Mutational analysis of an antibody Fv against a DUF433 protein

The target is a DUF433 domain-containing protein from Cytophagales.

Target sequence (residues cited without a prefix): MNYRDHIVSDHKVMLGKPVIKGTRLSVELILRKLGEGVTTEQLLAMYPDLEREAIQAVLIYAAKLVANEENIESAA

Starting Fv (heavy chain H: and light chain L:, each numbered sequentially): VH: EVQLQQSGAELVKPGASVKLSCKASGYTFTSYSMHWVKQRPGRGLEWIGRIMPSNGRTKYNEKFKSKATLTVDKPSSTAYMQLSSLTSEDSAVYYCARGDSLYGGAMDYWGQGTTLTVSS VL: QAVVTQESALTTSPGETVTLTCRSSTGAVLGDYLANWVQEKPDHLFTGLIGGTSNRLPGVPARFSGSLIGNKAALTITGAQTEDEAIYFCALQNSEYTVFGGGTKLTVL

A model of the two together, with the target as the first chain:
Amino acid sequence: MNYRDHIVSDHKVMLGKPVIKGTRLSVELILRKLGEGVTTEQLLAMYPDLEREAIQAVLIYAAKLVANEENIESAA
Amino acid sequence: EVQLQQSGAELVKPGASVKLSCKASGYTFTSYSMHWVKQRPGRGLEWIGRIMPSNGRTKYNEKFKSKATLTVDKPSSTAYMQLSSLTSEDSAVYYCARGDSLYGGAMDYWGQGTTLTVSS
Amino acid sequence: QAVVTQESALTTSPGETVTLTCRSSTGAVLGDYLANWVQEKPDHLFTGLIGGTSNRLPGVPARFSGSLIGNKAALTITGAQTEDEAIYFCALQNSEYTVFGGGTKLTVL
Repeated sequence: MNYRDHIVSDHKVMLGKPVIKGTRLSVELILRKLGEGVTTEQLLAMYPDLEREAIQAVLIYAAKLVANEENIESAA
Repeated sequence: EVQLQQSGAELVKPGASVKLSCKASGYTFTSYSMHWVKQRPGRGLEWIGRIMPSNGRTKYNEKFKSKATLTVDKPSSTAYMQLSSLTSEDSAVYYCARGDSLYGGAMDYWGQGTTLTVSS
Repeated sequence: QAVVTQESALTTSPGETVTLTCRSSTGAVLGDYLANWVQEKPDHLFTGLIGGTSNRLPGVPARFSGSLIGNKAALTITGAQTEDEAIYFCALQNSEYTVFGGGTKLTVL
């Protein structure tokens, strides 16, 4: 799975936020819904143009961001 | 300003095909879906199908699967609907409408409509 | 395929609250469909109002709201205005298709 096939940033769409390609659905929105306990099947029902592979791409992208994030807050 | 500008009225004979167009402006064409809707007097609205301009993928109302073909041309931000094997039942006003995935695919902006008349 | 049923006509007065409903022949709107609401004004002027059952689209006046009442989708106009006289279509959508209701003609007198 290459998440770059599903996730794009364009300054004209959602102020440059990472979105699912072809839509205005942000990576943040999808992660927030999943964190609230919304299932993959419920997301697909809420967003008829959303593909299951795009949800997988969001999770892979988020894991990559977490793996690279610098932890500065623990110093204080 | 979001605009969907549809092609002009068509008068065609039964059995022919026609290709209707819908030119989008004022927004990022590939970030929204495009729906097509049929309206006949006294019969309300019928959803024909929708296309995702970003990848060309379509979904059709089963009733229209053998009648309509949806396509897009990304460089010109134009959506097309071809209607084949025309009969008098195809005489109607046809609309394109932009679908917004953020709002459940709602059709927020509509074109002005194209009148198709099929007569012998 | 579902048949989507709406009131054929409703009459209200300026300042009144009116609720239009939309139901499916095959199931409850909750869980099976998203409801979208579209306004048609004279000369085929169509405008989206509500998407995802309850979300007001950008630029739509605050007097329009969408909700579920029992097994039906509802469009409520709180404080109707004379310019709200129009035909209102409900569209029920799932992942595969959209079906329009017959439309409700709202008269504001």

All structures and effects on binding described here are computed predictions, presumably reasonable ones, rather than measurements.

1. According to the prediction, the H:p.Ser31Asp/H:p.Ser54Lys variant binds the target far worse than the starting design. H:Ser31 in CDR-H1 originally grazes Val13 and the Gly22 to Arg24 loop, while H:Ser54 in CDR-H2 grazes Gly22. Larger, charged side chains may fit poorly here, but the variant cannot be placed reliably and neither mutation can be singled out.

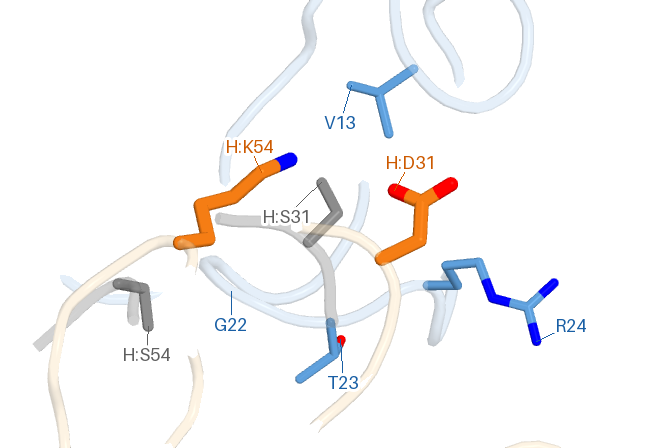
H:p.Ser31Asp/H:p.Ser54Lys, with old side chains in gray, new ones in orange, and target residues Val13, Gly22, Thr23 and Arg24 in blue. Each close-up shows one of several predicted models, with close polar atoms joined by dashes; the discussion ignores those that don't recur across predictions.

2. After H:p.Leu102Gly/L:p.Ser95Ile, the predicted affinity is much lower than that of the starting design. H:Leu102 in CDR-H3 rests against Arg24 and Leu25, whereas L:Ser95 in CDR-L3 only brushes Pro48. No dependable complex emerges. Glycine plausibly removes a hydrophobic contact and loosens the loop, although the isoleucine may also contribute.

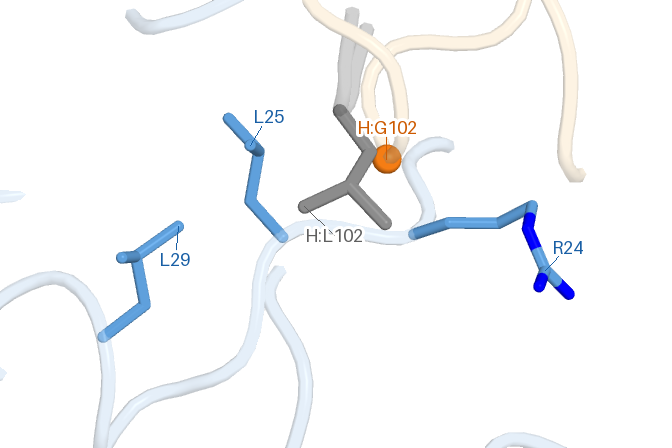
H:p.Leu102Gly beside target residues Arg24, Leu25 and Leu29.

3. Modelled binding after H:p.Ser101Leu/H:p.Tyr103Arg is worse than that of the starting design. H:Ser101 hydrogen-bonds to the Arg24 backbone and contacts Leu25; leucine, lacking a hydroxyl, lies against Pro48 and Asp49 instead. H:Arg103 skims Met46, whereas the tyrosine skims Arg24. The Fv shifts, and new contacts with Ala45, Met46 and Pro48 apparently fail to repay the loss of the H:Tyr32 interactions with Arg24 and the H:Arg50 salt bridge to Asp49.

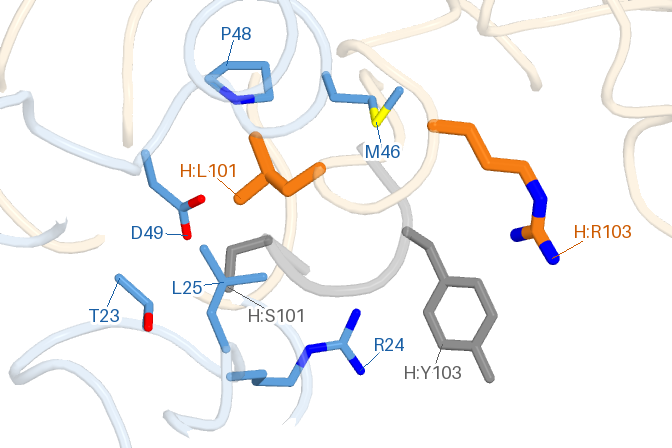
H:p.Ser101Leu/H:p.Tyr103Arg with target residues Arg24, Leu25, Met46, Pro48 and Asp49.

4. In the H:p.Asp100Trp/H:p.Ser101Met variant, the computed interaction is greatly weakened relative to the starting design. The mutations remove the carboxylate that pairs with Arg24 and the hydroxyl that bonds to its backbone. Two bulky side chains may crowd this polar site, but the resulting geometry is too uncertain to tell.

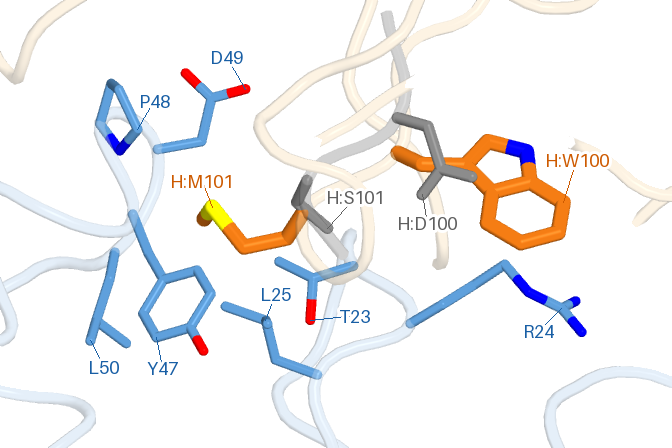
H:p.Asp100Trp/H:p.Ser101Met with target residues Thr23 to Leu25 and Tyr47 to Leu50.

5. The H:p.Tyr32Asn/H:p.Arg57Pro variant is predicted to bind about as well as the starting design. H:Tyr32 lies against Arg24 and hydrogen-bonds to it, while the shorter asparagine scarcely reaches Gly22 and Arg24. Proline abolishes the salt bridge from H:Arg57 to Glu51. Both interactions seem dispensable, perhaps helped by H:Ser31 settling against Val13. The mutations are not retained.

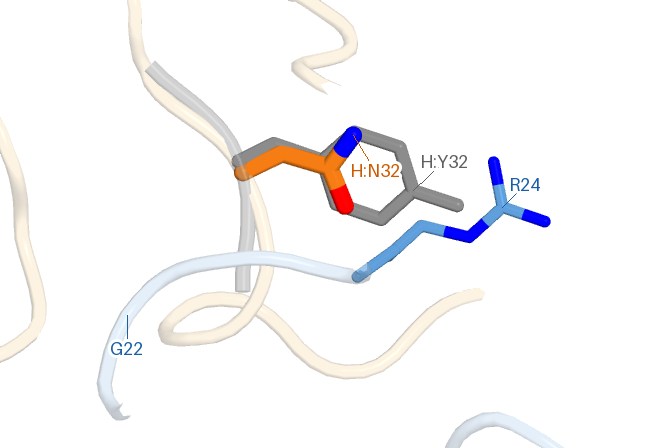
H:p.Tyr32Asn near target residues Gly22 and Arg24.

6. After H:p.Asp100Glu/H:p.Leu102Ile, the expected affinity is about the same, and the starting design stays. Glutamate keeps the salt bridge to Arg24 and adds packing against it; isoleucine retains contact with Arg24 but not Leu25. The H:Ser101 hydrogen bond moves from the Arg24 backbone to Asp49. Conserved charge and hydrophobicity probably explain the tolerance.

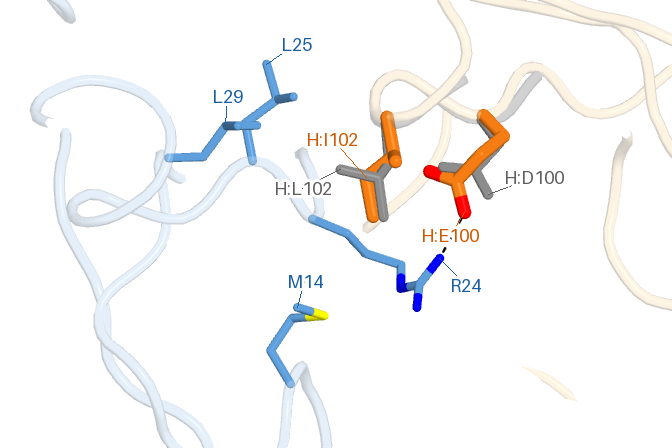
H:p.Asp100Glu/H:p.Leu102Ile among target residues Met14, Arg24, Leu25 and Leu29.

7. Predicted binding after H:p.Tyr32Glu/H:p.Asp100Gly is on par with that of the starting design, which is again kept. Arg24 loses its salt bridge to H:Asp100 and its hydrogen bond to H:Tyr32, though H:Glu32 still lies against it. H:Ser31 gains contact with Val13 and backbone-to-backbone hydrogen bonds with Thr23 and Arg24. These, with the relocated negative charge, may compensate.

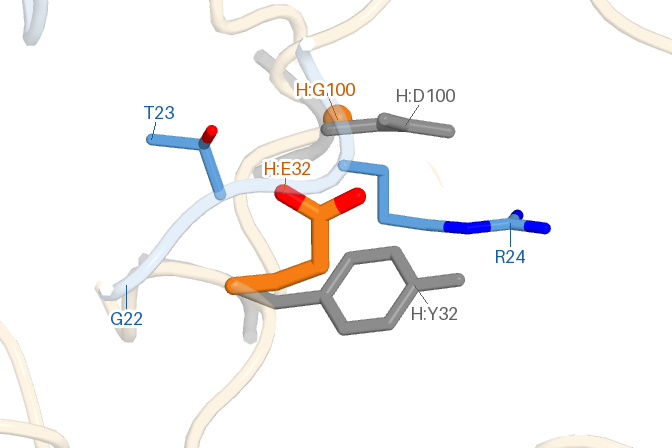
H:p.Tyr32Glu/H:p.Asp100Gly beside target residues Gly22, Thr23 and Arg24.

8. In the H:p.Ser54Tyr/H:p.Gly99Ser variant, the modelled interaction is strengthened, making it the best design so far. Where H:Ser54 only grazes Gly22, tyrosine covers Lys21 and Gly22, and H:Met52 also reaches Gly22. H:Ser101 switches its hydrogen bond to Asp49, and H:Leu102 leaves Arg24. An aromatic ring suits a lysine's aliphatic stem and the exposed backbone at glycine, which may explain the gain. Neither H:Gly99 nor H:Ser99 makes lasting target contact, but an indirect effect remains possible.

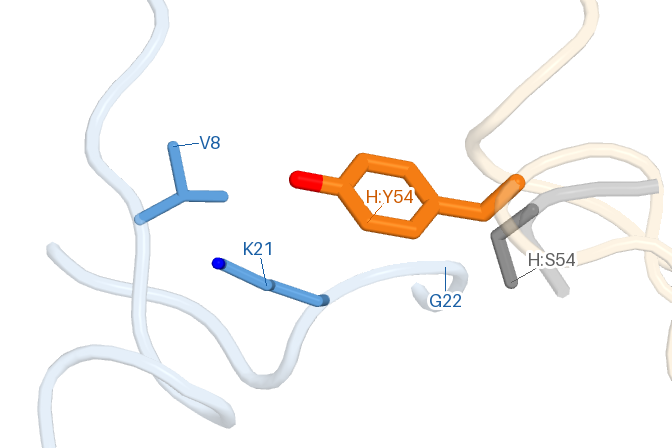
H:p.Ser54Tyr with target residues Val8, Lys21 and Gly22.

9. According to the prediction, the H:p.Arg50Tyr/H:p.Asp100Gln variant binds far worse than the best design so far. The charges that pair with Asp49 and Arg24 both disappear, and no reliable binding arrangement is found. Since round 7 tolerates removal of H:Asp100, suspicion falls on H:Arg50 or on the combined loss.

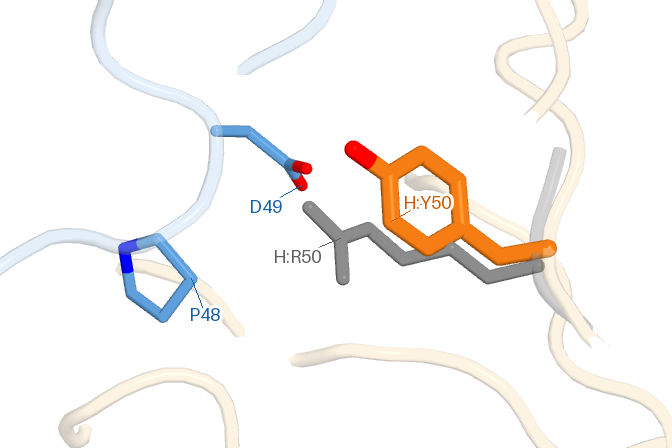
H:p.Arg50Tyr, superimposed on the earlier design's pose, near target residues Pro48 and Asp49.

10. After H:p.Arg57Asp/L:p.Ser95Arg, the predicted affinity is higher, and this variant becomes the best design so far. H:Asp57 makes no persistent contact, giving up the arginine's packing and salt bridge with Glu51. L:Arg95, replacing a serine that merely brushes Pro48, takes over that bridge, leans on Leu44 and hydrogen-bonds to the backbones of Leu44, Pro48 and Leu50. Guanidinium suits the carbonyls exposed where a helix gives way to a loop, although the two mutations' contributions are not separated.

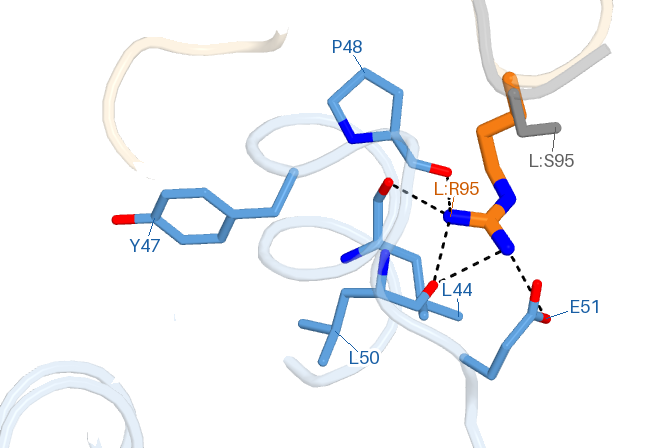
L:p.Ser95Arg with target residues Leu44, Tyr47, Pro48, Leu50 and Glu51.

11. Computed binding after H:p.Tyr54Leu/L:p.Leu34Tyr is worse than that of the best design so far. H:Leu54 still covers Lys21 and Gly22, while in CDR-L1, L:Tyr34 keeps Met46 but exchanges Pro48 for Ala45. CDR-H3 engages Arg24 more closely, but H:Thr28 loses Val13, H:Met52 loses Gly22 and H:Ser101 loses its bond to Asp49. The larger light-chain residue may unsettle the fit, or leucine may replace the heavy-chain ring imperfectly.

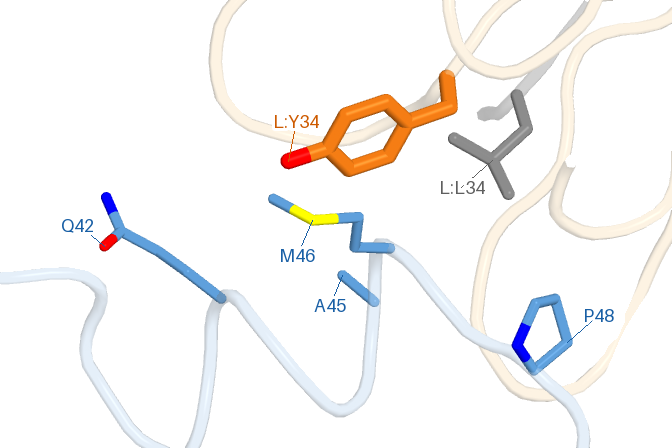
L:p.Leu34Tyr beside target residues Gln42, Ala45, Met46 and Pro48.

12. In the H:p.Leu102Ile/L:p.Arg95Tyr variant, the predicted interaction is weakened. H:Ile102 meets Met14 and Arg24 instead of Leu25. L:Tyr95 keeps the Leu44 packing but neither the backbone hydrogen bonds nor the Glu51 bridge. H:Lys59 gains a bond to the Pro48 backbone and H:Asp100 presses against Arg24, while H:Thr28 loses Val13 and L:Leu34 loses Pro48. Because round 6 tolerates the isoleucine, the tyrosine is the likelier cause.

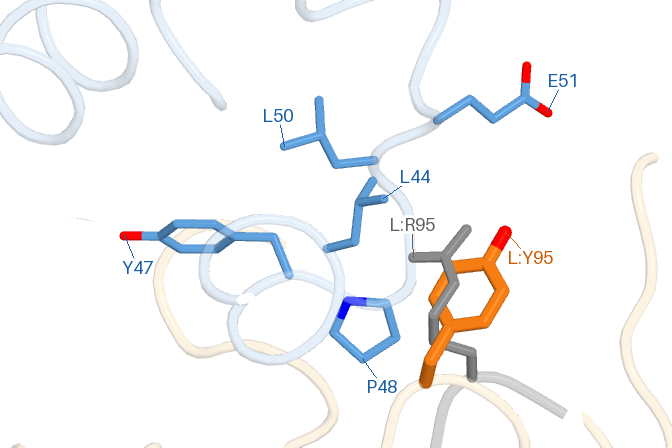
L:p.Arg95Tyr with target residues Leu44, Tyr47, Pro48, Leu50 and Glu51.

13. The H:p.Tyr54Val/H:p.Leu102Phe variant is predicted to bind much like the best design so far and is not adopted. Valine maintains the contacts with Lys21 and Gly22, and phenylalanine extends the Leu25 contact to Arg24 and the helical Leu29. Both sites seem to accept other hydrophobic shapes, though a gain at one could mask a loss at the other.

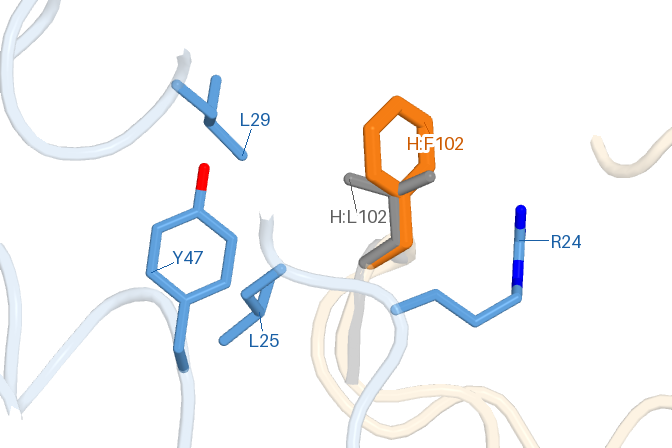
H:p.Leu102Phe among target residues Arg24, Leu25, Leu29 and Tyr47.

14. After H:p.Ser101Asp/H:p.Gly104Leu, the expected affinity is far lower than that of the best design so far. H:Ser101 contacts Leu25 and hydrogen-bonds to Asp49, and H:Gly104 lightly touches Met46 and Pro48. Aspartate could repel Asp49, and leucine could lack room, but there is no trustworthy model of the complex to confirm either.

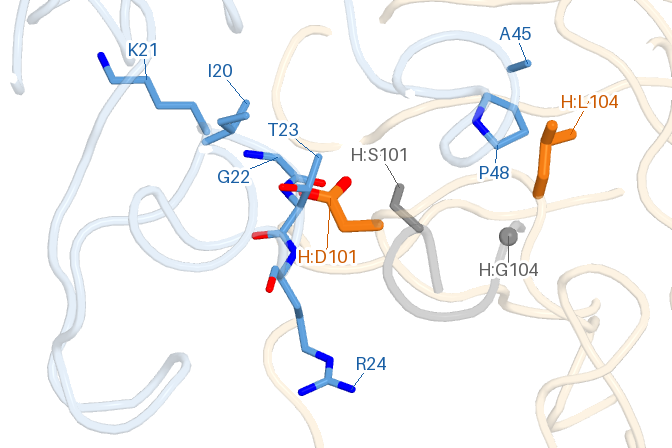
H:p.Ser101Asp/H:p.Gly104Leu, superimposed on the earlier design's pose, with target residues Ile20 to Arg24, Ala45 and Pro48.

15. Modelled binding after L:p.Gln93Leu/L:p.Arg95Ser is on par with that of the best design so far, which is kept. L:Leu93 rests against Pro48 as the glutamine does, while the restored serine trades the whole arginine network for a glancing contact with Pro48. The contacts do not explain this tolerance. Leucine may suit the proline ring better, or H:Asp57 may contribute more to round 10 than is apparent.

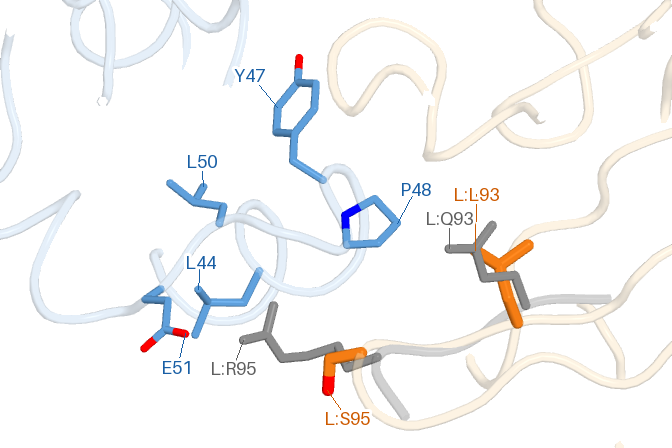
L:p.Gln93Leu/L:p.Arg95Ser near target residues Leu44, Tyr47, Pro48, Leu50 and Glu51.

16. In the H:p.Met52Thr/H:p.Tyr54Asp variant, the computed interaction is weakened. H:Met52 spans Gly22 and Asp49, whereas threonine hardly reaches Asp49. H:Asp54 keeps the tyrosine's contacts with Lys21 and Gly22 and adds a salt bridge to Lys21. That charge pair apparently cannot make up for the reduced nonpolar surface.

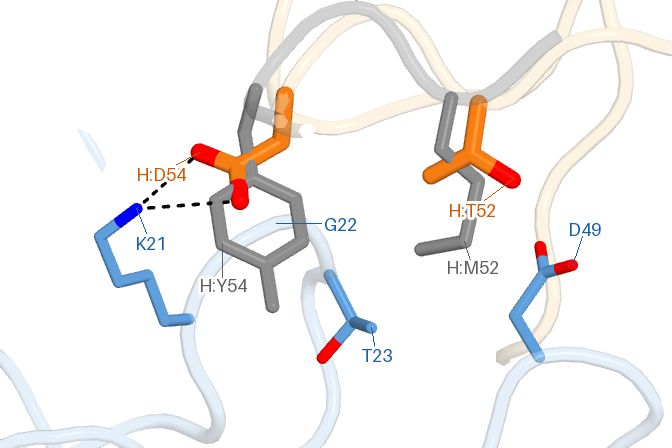
H:p.Met52Thr/H:p.Tyr54Asp with target residues Lys21, Gly22, Thr23 and Asp49.

17. According to the prediction, the H:p.Asp100Trp/L:p.Gln93Val variant binds worse than the best design so far. Tryptophan replaces the Arg24 salt bridge with a marginal contact, and the shorter valine nearly loses Pro48. Either loss may be responsible, and a new contact between H:Ser31 and Arg24 seems insufficient to offset them.

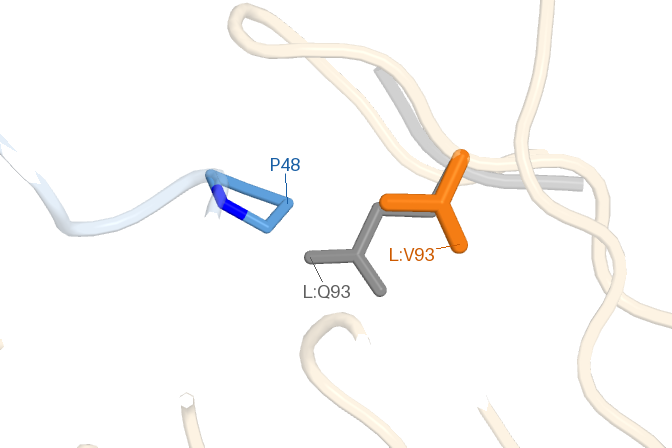
L:p.Gln93Val beside target residue Pro48.

The best design overall comes from round 10 and carries H:p.Ser54Tyr/H:p.Arg57Asp/H:p.Gly99Ser/L:p.Ser95Arg. It is predicted to bind far better than the starting design, with a confidently modelled interface.

Final sequence: VH: EVQLQQSGAELVKPGASVKLSCKASGYTFTSYSMHWVKQRPGRGLEWIGRIMPYNGDTKYNEKFKSKATLTVDKPSSTAYMQLSSLTSEDSAVYYCARSDSLYGGAMDYWGQGTTLTVSS VL: QAVVTQESALTTSPGETVTLTCRSSTGAVLGDYLANWVQEKPDHLFTGLIGGTSNRLPGVPARFSGSLIGNKAALTITGAQTEDEAIYFCALQNREYTVFGGGTKLTVL

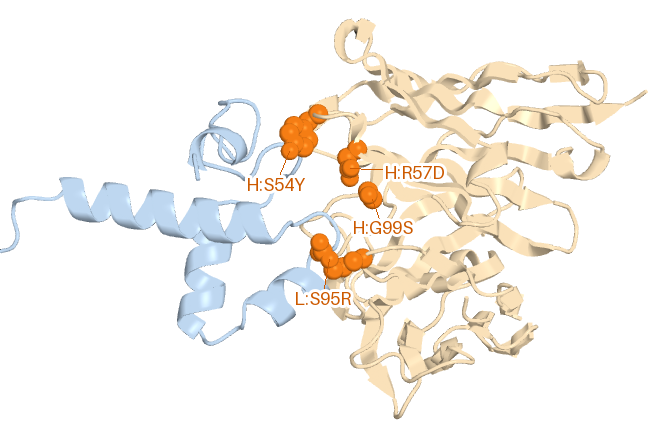
The final complex, with the target in pale blue, the binder in pale orange, and side chains that differ from the start as orange spheres.

The predictions favor a binder that grips two target segments, Lys21 to Leu25 and Leu44 to Glu51. At the polar centre, Asp49 takes a positive charge from H:Arg50 and hydrogen bonds from the small H:Ser33 and H:Ser101. Arg24 pairs with H:Tyr32 and H:Asp100, although a glutamate at either position appears able to supply the nearby acid. L:Arg95 complements Glu51 and the neighbouring backbone, but serine does about as well when accompanied by L:Leu93.

Around this centre, the predictions favor side chains with enough nonpolar surface to reach the target: H:Met52 and H:Tyr54 at the Lys21 and Gly22 loop, H:Leu102 on Leu25, L:Leu34 on Met46 and Pro48, and L:Gln93 or L:Leu93 on Pro48. H:Thr28 adds contact with Val13, and H:Val54 with H:Phe102 is an acceptable alternative pair.

Because every mutation is tested with a partner, the cautions are inferences. The predictions argue against bulk or negative charge at H:Ser101, enlarging H:Gly104, removing the charge of H:Arg50, shortening H:Met52 or L:Gln93, and reducing H:Leu102 to glycine. They also disfavor tryptophan in place of H:Asp100 and tyrosine in place of L:Leu34 or L:Arg95.